# Minibinder design against an alphaproteobacterial response regulatory domain

The target is a response regulatory domain-containing protein from Alphaproteobacteria, possibly a single domain of it.

Target sequence: MPTKPTIACIDDDPFVREALEGLLQSIGYTVLLFASAEEFLQSSALLQLSCLITDMKLGGMSGLQLLRQLAHDGHSIPTIVVTAFGDDQMRDQSLAAGAIGFLNKPIHEADLLALLKAATDRNSP

Starting design, a 64-residue minibinder: DSEADYYISRLKYLARRAKRKGDYSTYYEIVVLLKLYEDTDDPEEKKRILADMMLLVNYLMKLQ

Predicted starting complex, target first:
């Protein structure tokens, strides 16, 4: 039986985390939630993760700092950055740091799902 | 201001209703828009976000 892809989500707002979990579970993903980049980095999720969705603005390490840390540590996790305030510079920095997508809030569900499909299909032969 | 407070209150109600219905797409959209408004400091951007909040409330009320 195929195992559903696991998506990790980082957002410091508990209501945003709850809402995103519900959405992703309803369409068939297994979801792991984190309140901070530091919590995520300390977890075992790094080892068996199909995609990471991170908010840019976090209380500690930012989503961009996390992207750079993952690249420095040799992790190639497909990562989607979601932010309240995206501009072209922030988008370019995120993509240069290895993000597979950069979504401004408010997010259309279809755009998120397309990126998630791309992330999970890349891991297929 | 009192206009923003009105639409924030309406969106909070609509978010709870969407969650009860299992409509996580609507729930996520509302929660994110509320967070965006709260996190924005630029007055021009706050006005744009408020306009989006007003449109969403009007749209969701028409569906019911």
């Amino acid at each position: 039986m195929p195992t559903k892809p696991t998506i990790a989500c980082i957002d410091d707002d508990p209501f945003v985390r709850e809402a995103l979990e519900g959405l992703l579970q309803s369409i068939g993903y297994t979801v792991l939630l984190f309140a901070s980049a530091e919590e995520f980095l300390q977890s075992s999720a790094l080892l068996q993760l199909s995609c990471l969705i991170t908010d840019m603005k976090l209380g500690g390490m930012s989503g961009l700092q996390l992207l750079r840390q993952l690249a420095h540590d040799g992790h190639s996790i497909p990562t989607i950055v979601v932010t309240a305030f995206g501009d072209d510079q922030m988008r370019d920095q995120s993509l240069a740091a290895g993000a597979i997508g950069f979504l401004n809030k408010p997010i259309h569900e279809a755009d998120l799902l397309a990126l998630l499909k791309a992330a999970t299909d890349r891991n297929s032969p | 201001d009192s206009e923003a407070d009105y639409y924030i209150s309406r969106l909070k109600y609509l978010a709870r209703r969407a969650k009860r219905k299992g409509d996580y797409s609507t729930y996520y959209e509302i929660v994110v828009l509320l967070k965006l408004y709260e996190d924005t400091d630029d007055p021009e951007e706050k006005k744009r976000i408020l306009a989006d909040m007003m449109l969403l409330v009007n749209y969701l009320m028409k569906l019911q």

All structures and binding effects here are computed estimates, and none has been measured.

The binder lays its second helix across a helix and nearby loops of the target. Binder Tyr24, Tyr27, Tyr28 and Val31 cover the target's helical surface from Phe15 to Leu23, while Val32 and Leu36 reach the loops bearing target Pro106 and Ala84. Binder Lys19 and Lys35 form salt bridges with target Glu18 and Asp13, respectively.

Every change below is in the binder. Each mutant is built from, and compared with, the running best, initially the starting design.

## The face of helix 2

Following p.Tyr24Met, p.Ser25Arg and p.Lys35Tyr, predicted binding is greatly reduced. The mutant has no reliable docking position. Binder Ser25 had hydrogen-bonded to target Glu109, and tyrosine cannot reproduce Lys35's salt bridge to target Asp13. Either may matter, as may replacing the Tyr24 ring against target Gly22 and Leu23.

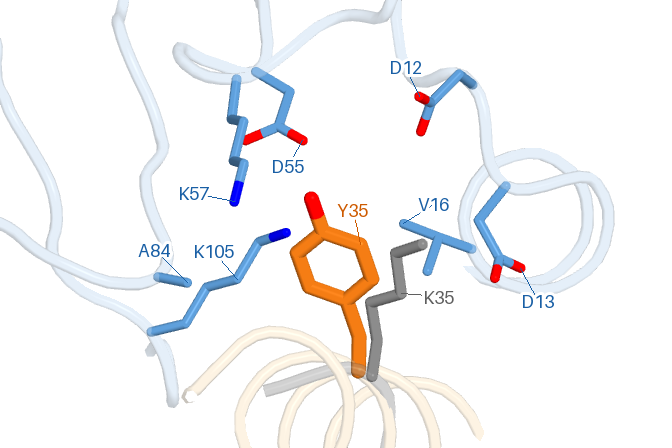
The p.Lys35Tyr change, overlaid on the earlier pose near target Asp12, Asp13 and Val16, with the old side chain gray, the new one orange and target residues blue. Each close-up shows one of several predicted models, with close polar atoms joined by dashes; some don't hold up in repeat predictions, and the text doesn't count them.

The mutant with p.Tyr27Ile, p.Tyr28Asp and p.Val31Lys is predicted to bind far less tightly than the running best. No convincing complex forms. Binder Tyr28 had covered target Ala19, Leu20, Leu23 and Ile107, and Val31 had covered target Phe15, Val16 and Ala19. Burying charges against these nonpolar residues is probably costly.

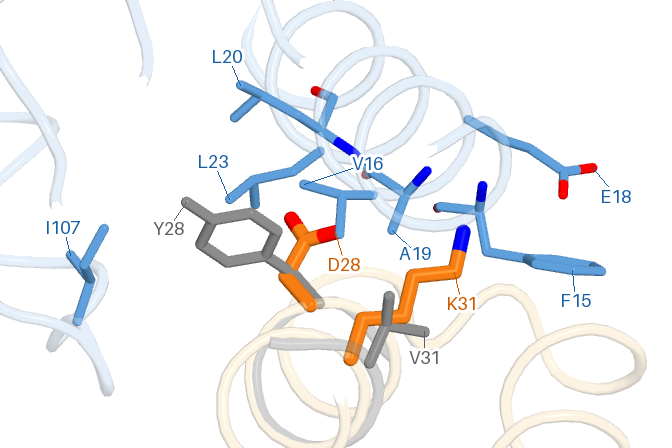
The p.Tyr28Asp and p.Val31Lys changes on the earlier pose, facing target Val16, Ala19, Leu20 and Ile107.

Engineered into the running best, p.Tyr24Leu, p.Tyr27Ile and p.Val31Tyr sharply loosen modelled binding. Placement is uncertain even though no charge is added. Isoleucine lacks the hydroxyl with which binder Tyr27 bonds to target Glu18, and tyrosine may be too large for Val31's place against the target helix.

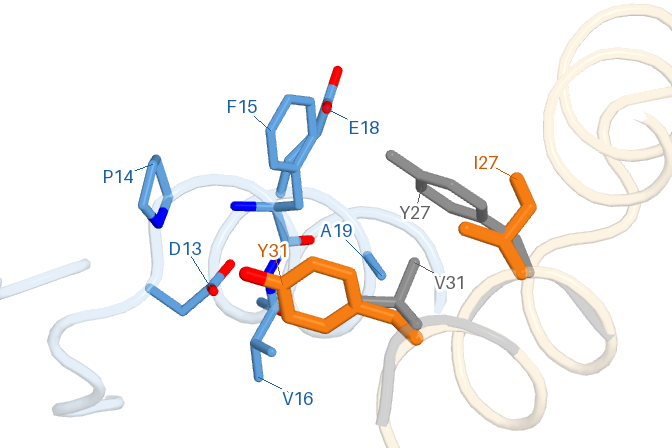
The p.Val31Tyr and p.Tyr27Ile changes on the earlier pose, beside target Phe15, Val16, Glu18 and Ala19.

With p.Val31Gly, p.Val32Phe, p.Leu36Ala and p.Asp41Gly, predicted affinity falls steeply. The binder finds no settled orientation. Glycine removes the Val31 side chain and tends to destabilize helices, while alanine shortens the reach toward target Ala84. Phenylalanine may crowd target Lys105 and Pro106, where valine had fitted. Binder Asp41 had no lasting target contact.

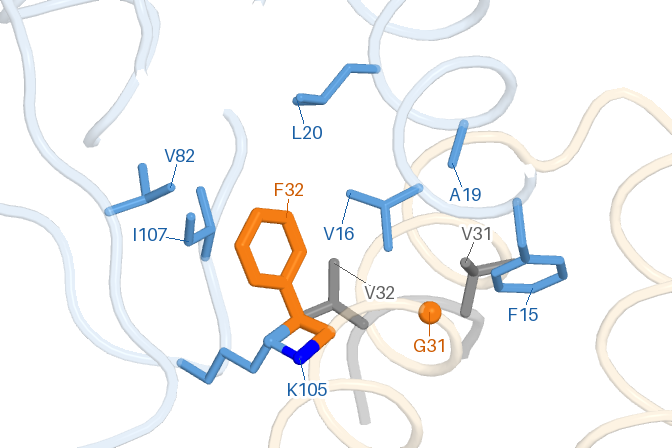
The p.Val32Phe and p.Val31Gly changes with target Phe15, Val16, Ala19, Lys105 and Ile107.

After p.Lys19Glu, p.Tyr24Trp, p.Val32Arg and p.Asp39Glu, computed binding is much weaker. The pose is again unresolved. Binder residue 19 now shares the charge of its former partner, target Glu18, and arginine brings bulk and positive charge toward target Lys105. Both are plausible penalties. Binder Asp39 had only grazed target Phe85.

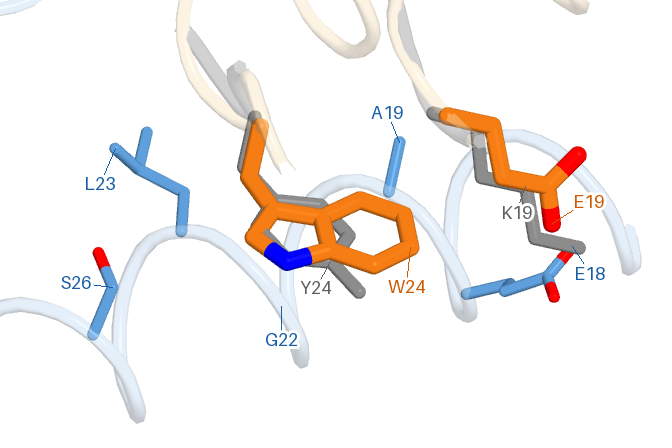
The p.Tyr24Trp and p.Lys19Glu changes on the earlier pose, near target Glu18, Gly22 and Leu23.

## Around the target's Phe85 and Pro106 loops

The mutant with p.Glu29Ile and p.Leu36Met is expected to bind far more tightly than the running best. Binder Glu29 had no stable contact, whereas isoleucine rests on target Pro106. Met36 keeps the contact with target Ala84 and also reaches Lys105. Elsewhere, binder Tyr28 gains target Pro106, Val32 gains target Val16, and Ile49 gains target Phe85. Broader nonpolar coverage probably explains the result, though neither change is tested alone. Both carry forward.

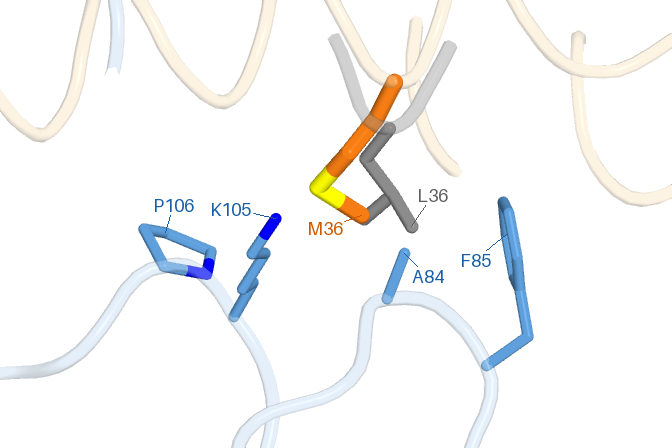
The p.Leu36Met change among target Ala84, Phe85, Lys105 and Pro106.

Introducing p.Ile49Thr, p.Val57Ala and p.Met61Arg into helix 3 tightens predicted binding. Thr49 only brushes target Phe85, against which isoleucine had packed, and binder positions 57 and 61 make no consistent target contact before or after. The contacts do not explain the gain. This mutant becomes the running best.

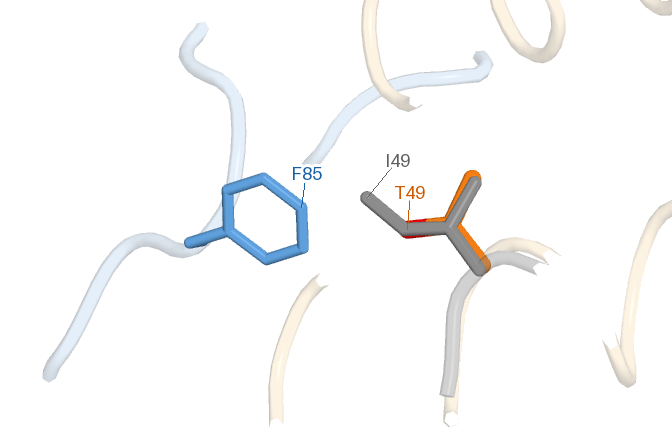
The p.Ile49Thr change beside target Phe85.

With p.Tyr24Val, p.Val32Gln, p.Glu45Trp and p.Thr49Trp, affinity is expected to drop markedly. Binder Gln32 gains a hydrogen bond to the backbone of target Ile107 but gives up target Val16 and Lys105. Val24 and Trp45 keep their predecessors' partners, while Trp49 makes only glancing contacts. Binder Tyr28 loses target Pro106 and Met36 shifts there from target Phe85, so disturbed packing may outweigh the new bond.

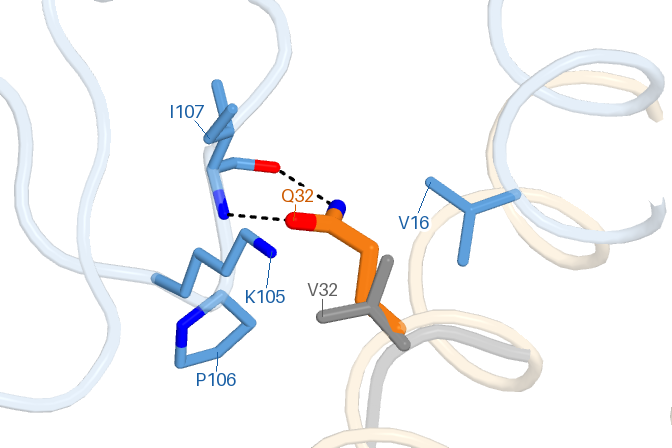
The p.Val32Gln change with target Val16, Lys105, Pro106 and Ile107.

Following p.Tyr27Ala, p.Tyr28Gln and p.Thr40Gln, modelled binding is severely reduced. No dependable pose remains. In the running best, binder Tyr28 both covers a nonpolar patch and hydrogen-bonds to the backbone of target Ile107, and glutamine is unlikely to do both. Tyr27's bond to target Glu18 also goes, and the threonine resting on target Phe85 is replaced.

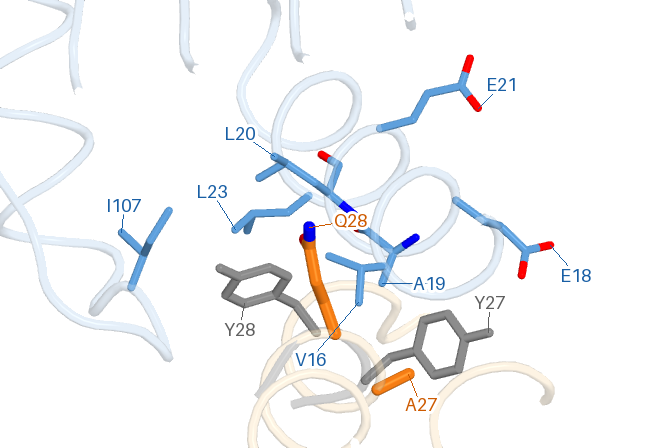
The p.Tyr28Gln and p.Tyr27Ala changes on the earlier pose, near target Glu18, Ala19, Leu20 and Ile107.

The mutant with p.Lys35Tyr, p.Met36Val and p.Glu45Tyr is predicted to bind much less tightly. Binder Tyr35 still lies against target Asp13 and Val16, but without a salt bridge, and the shorter Val36 misses target Lys105. Tyr45 keeps target Phe85 while binder Thr40 loses it. An added contact between binder Tyr24 and target Ser26 apparently does not compensate.

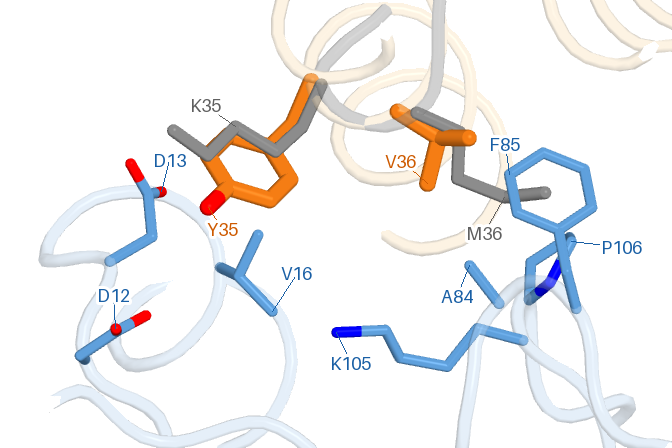
The p.Lys35Tyr and p.Met36Val changes with target Asp13, Val16, Ala84, Phe85 and Lys105.

## The helical rim and the acidic loop

Engineered into the running best, p.Lys19Gln and p.Tyr24Glu roughly preserve predicted binding. Target Glu18 loses both its salt bridge to binder Lys19 and its hydrogen bond to binder Tyr27. Glu24 keeps target Gly22 and trades Leu23 for Ser26. These rim interactions seem dispensable here, perhaps because water can satisfy exposed polar groups. The running best stays unchanged.

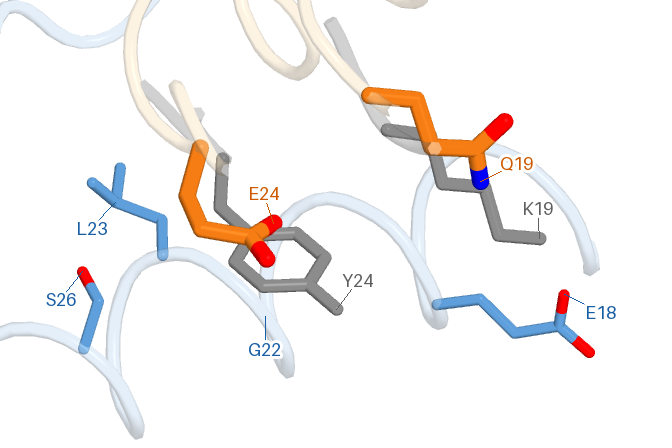
The p.Tyr24Glu and p.Lys19Gln changes near target Glu18, Gly22, Leu23 and Ser26.

With p.Lys19Arg, p.Tyr28Ile, p.Leu33Phe and p.Thr40Tyr, computed affinity decreases greatly. The binder cannot be placed with confidence. Arginine keeps the charge at 19, but isoleucine, though nonpolar, lacks Tyr28's reach and hydroxyl. The new rings at 33 and 40 may also crowd target Pro106 and Phe85, respectively.

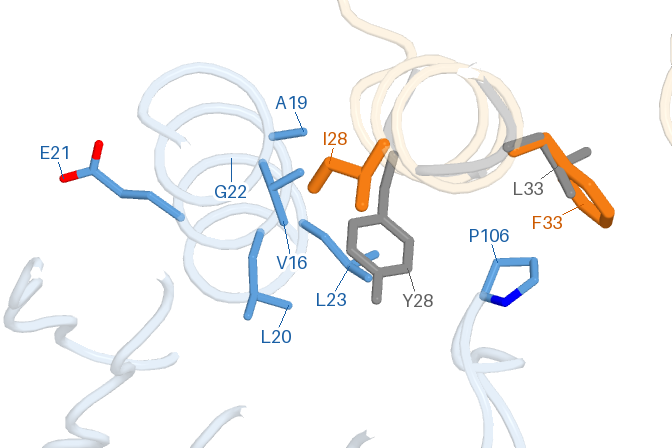
The p.Tyr28Ile and p.Leu33Phe changes on the earlier pose, near target Ala19, Leu20, Leu23 and Pro106.

After p.Lys19Asn, p.Tyr24His and p.Thr40Lys, predicted binding is reduced. Binder His24 keeps target Gly22 and Leu23 and adds Ser26. The salt bridge and hydrogen bond to target Glu18 disappear, but that loss was tolerated earlier. A likelier cause lies at target Phe85, which now touches binder Lys40 and loses binder Met36.

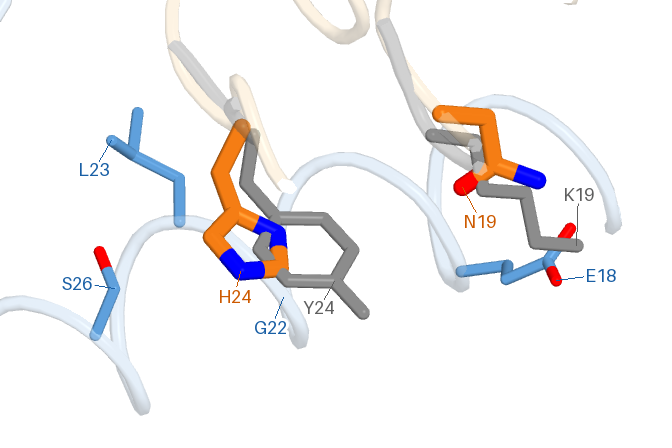
The p.Tyr24His and p.Lys19Asn changes beside target Glu18, Gly22, Leu23 and Ser26.

The mutant with p.Tyr24Met, p.Val32Thr, p.Lys35Ser and p.Asp39Arg is modelled to bind more tightly than the running best. Binder Asp39 had no persistent contact, whereas Arg39 forms salt bridges with target Asp12 and Asp13. Ser35 replaces lysine's bridge to target Asp13 with a hydrogen bond. Thr32, close to valine in shape, retains target Lys105 and Pro106 but not Val16, and Met24 lies on target Gly22 and Ser26. Better charge matching is a plausible cause, though it is not isolated. All four changes carry forward, including Met24, seen earlier in a mutant that docked poorly.

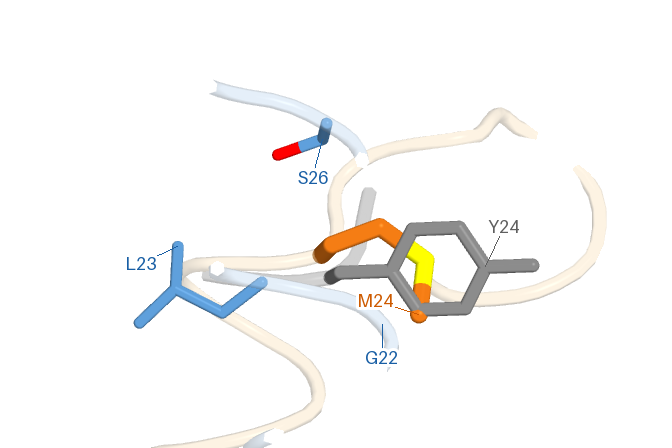
The p.Tyr24Met change against target Gly22, Leu23 and Ser26.

Introducing p.Ile29Tyr, p.Leu33Trp and p.Arg39Lys greatly loosens predicted binding. Binder Lys39 bridges to target Asp11 and Asp12, leaving Asp13. Both new rings touch target Pro106, but binder Tyr28 loses it, and Met24 and Tyr27 lose packing along the target helix. The bulkier residues may nudge helix 2 out of position.

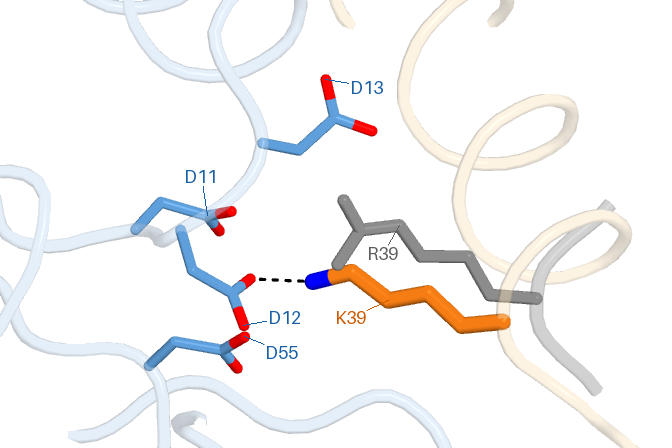
The p.Arg39Lys change among target Asp11, Asp12, Asp13 and Asp55.

## Outlying positions and the loop-facing surface

With p.Ser2Pro and p.Met54Lys, affinity is expected to stay about the same. Neither binder position, in helices 1 and 3 respectively, engages the target before or after, which fits the result. The changes are not kept.

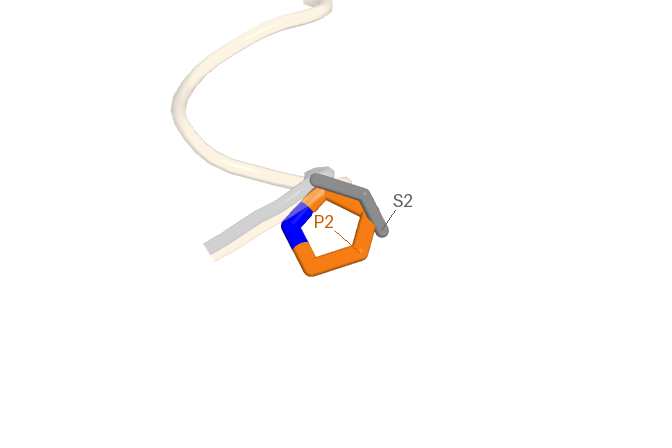
The p.Ser2Pro change, with no target residue near enough to draw.

Following p.Tyr28Ser, p.Ser35Met, p.Met36Trp and p.Glu45Ala, computed binding is drastically reduced. The mutant has no well-defined pose. Serine probably leaves the patch under binder Tyr28 uncovered, and Met35 lacks the hydroxyl that bonded to target Asp13. Near target Phe85, residue 36 grows rigid and bulky while residue 45 shrinks.

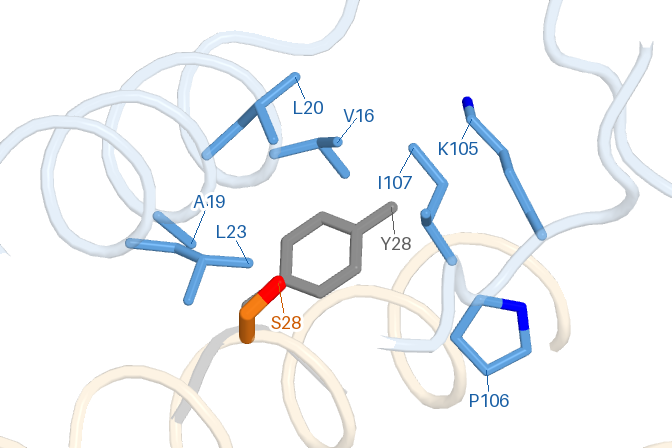
The p.Tyr28Ser change on the earlier pose, facing target Ala19, Leu20, Leu23, Pro106 and Ile107.

The mutant with p.Met24Ala, p.Met36Phe, p.Thr40Val and p.Glu45Ile is predicted to bind far more weakly. Binder Ala24 only skims the target helix. Val40 keeps target Phe85, but Ile45 loses it and Phe36 exchanges it for target Pro106. Binder Tyr28 and Ile29 lose target Pro106, and Thr32 loses target Lys105, suggesting that the ring at 36 displaces its neighbours.

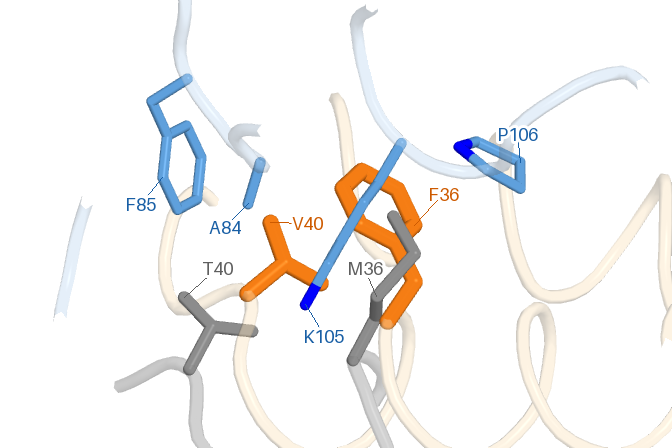
The p.Met36Phe and p.Thr40Val changes with target Ala84, Phe85, Lys105 and Pro106.

Engineered into the running best, p.Leu33Asp and p.Glu45Leu loosen modelled binding. Binder Asp33 hardly reaches target Pro106, which leucine had covered. Leu45, despite being more hydrophobic than glutamate, loses contact with target Phe85. Either loss could account for the decline.

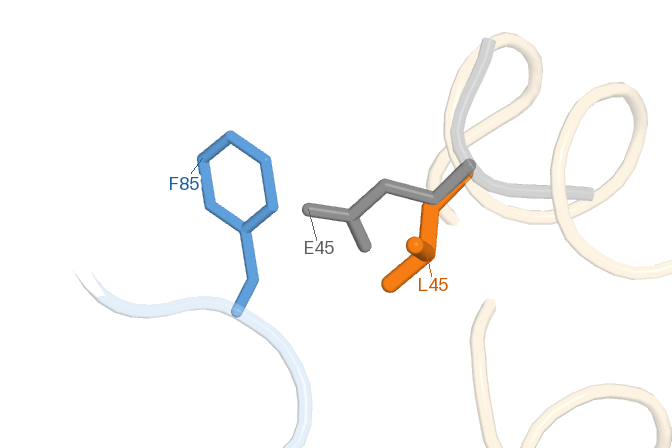
The p.Glu45Leu change near target Phe85.

## What this target wants

The best design overall carries p.Tyr24Met, p.Glu29Ile, p.Val32Thr, p.Lys35Ser, p.Leu36Met, p.Asp39Arg, p.Ile49Thr, p.Val57Ala and p.Met61Arg. It is predicted to bind far better than the start, with a confidently modelled interface.

Final sequence: DSEADYYISRLKYLARRAKRKGDMSTYYIIVTLLSMYERTDDPEEKKRTLADMMLLANYLRKLQ

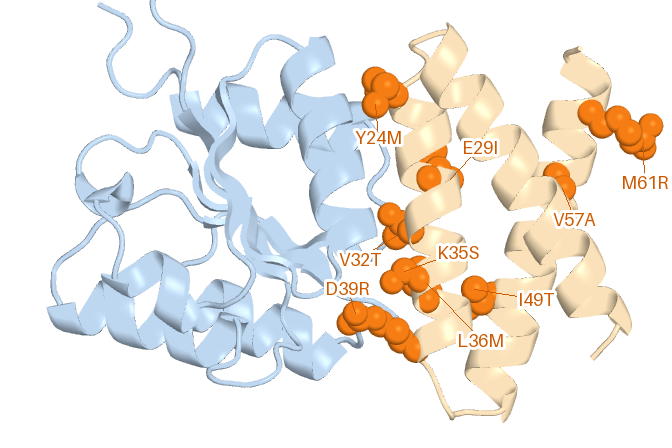
The whole final complex, with the target pale blue, the binder pale orange and side chains that differ from the start as orange spheres.

Because changes always come in groups, preferences at single positions are inferences. At the centre, the predictions favor binder Tyr28, covering target Ala19, Leu20, Leu23, Pro106 and Ile107 and bonding to the Ile107 backbone. Beside it they favor Tyr27 near target Glu18 and compact Val31 on target Phe15, Val16 and Ala19. Every mutant replacing one of these three loses its reliable pose.

Around target Pro106, they favor aliphatic Ile29 and Leu33, with a small branched valine or threonine at 32. Flexible Met36 spans target Ala84, Phe85 and Lys105, while binder Thr40 and Glu45 rest on target Phe85. At the target's Asp12 and Asp13, they favor binder Arg39 together with Ser35. Binder positions 19 and 24 appear more forgiving.

The predictions argue against charges on the nonpolar centre, aromatic rings at binder positions 29, 31, 32, 33, 35 and 36, and adding hydrophobic side chains around target Phe85 without regard to fit.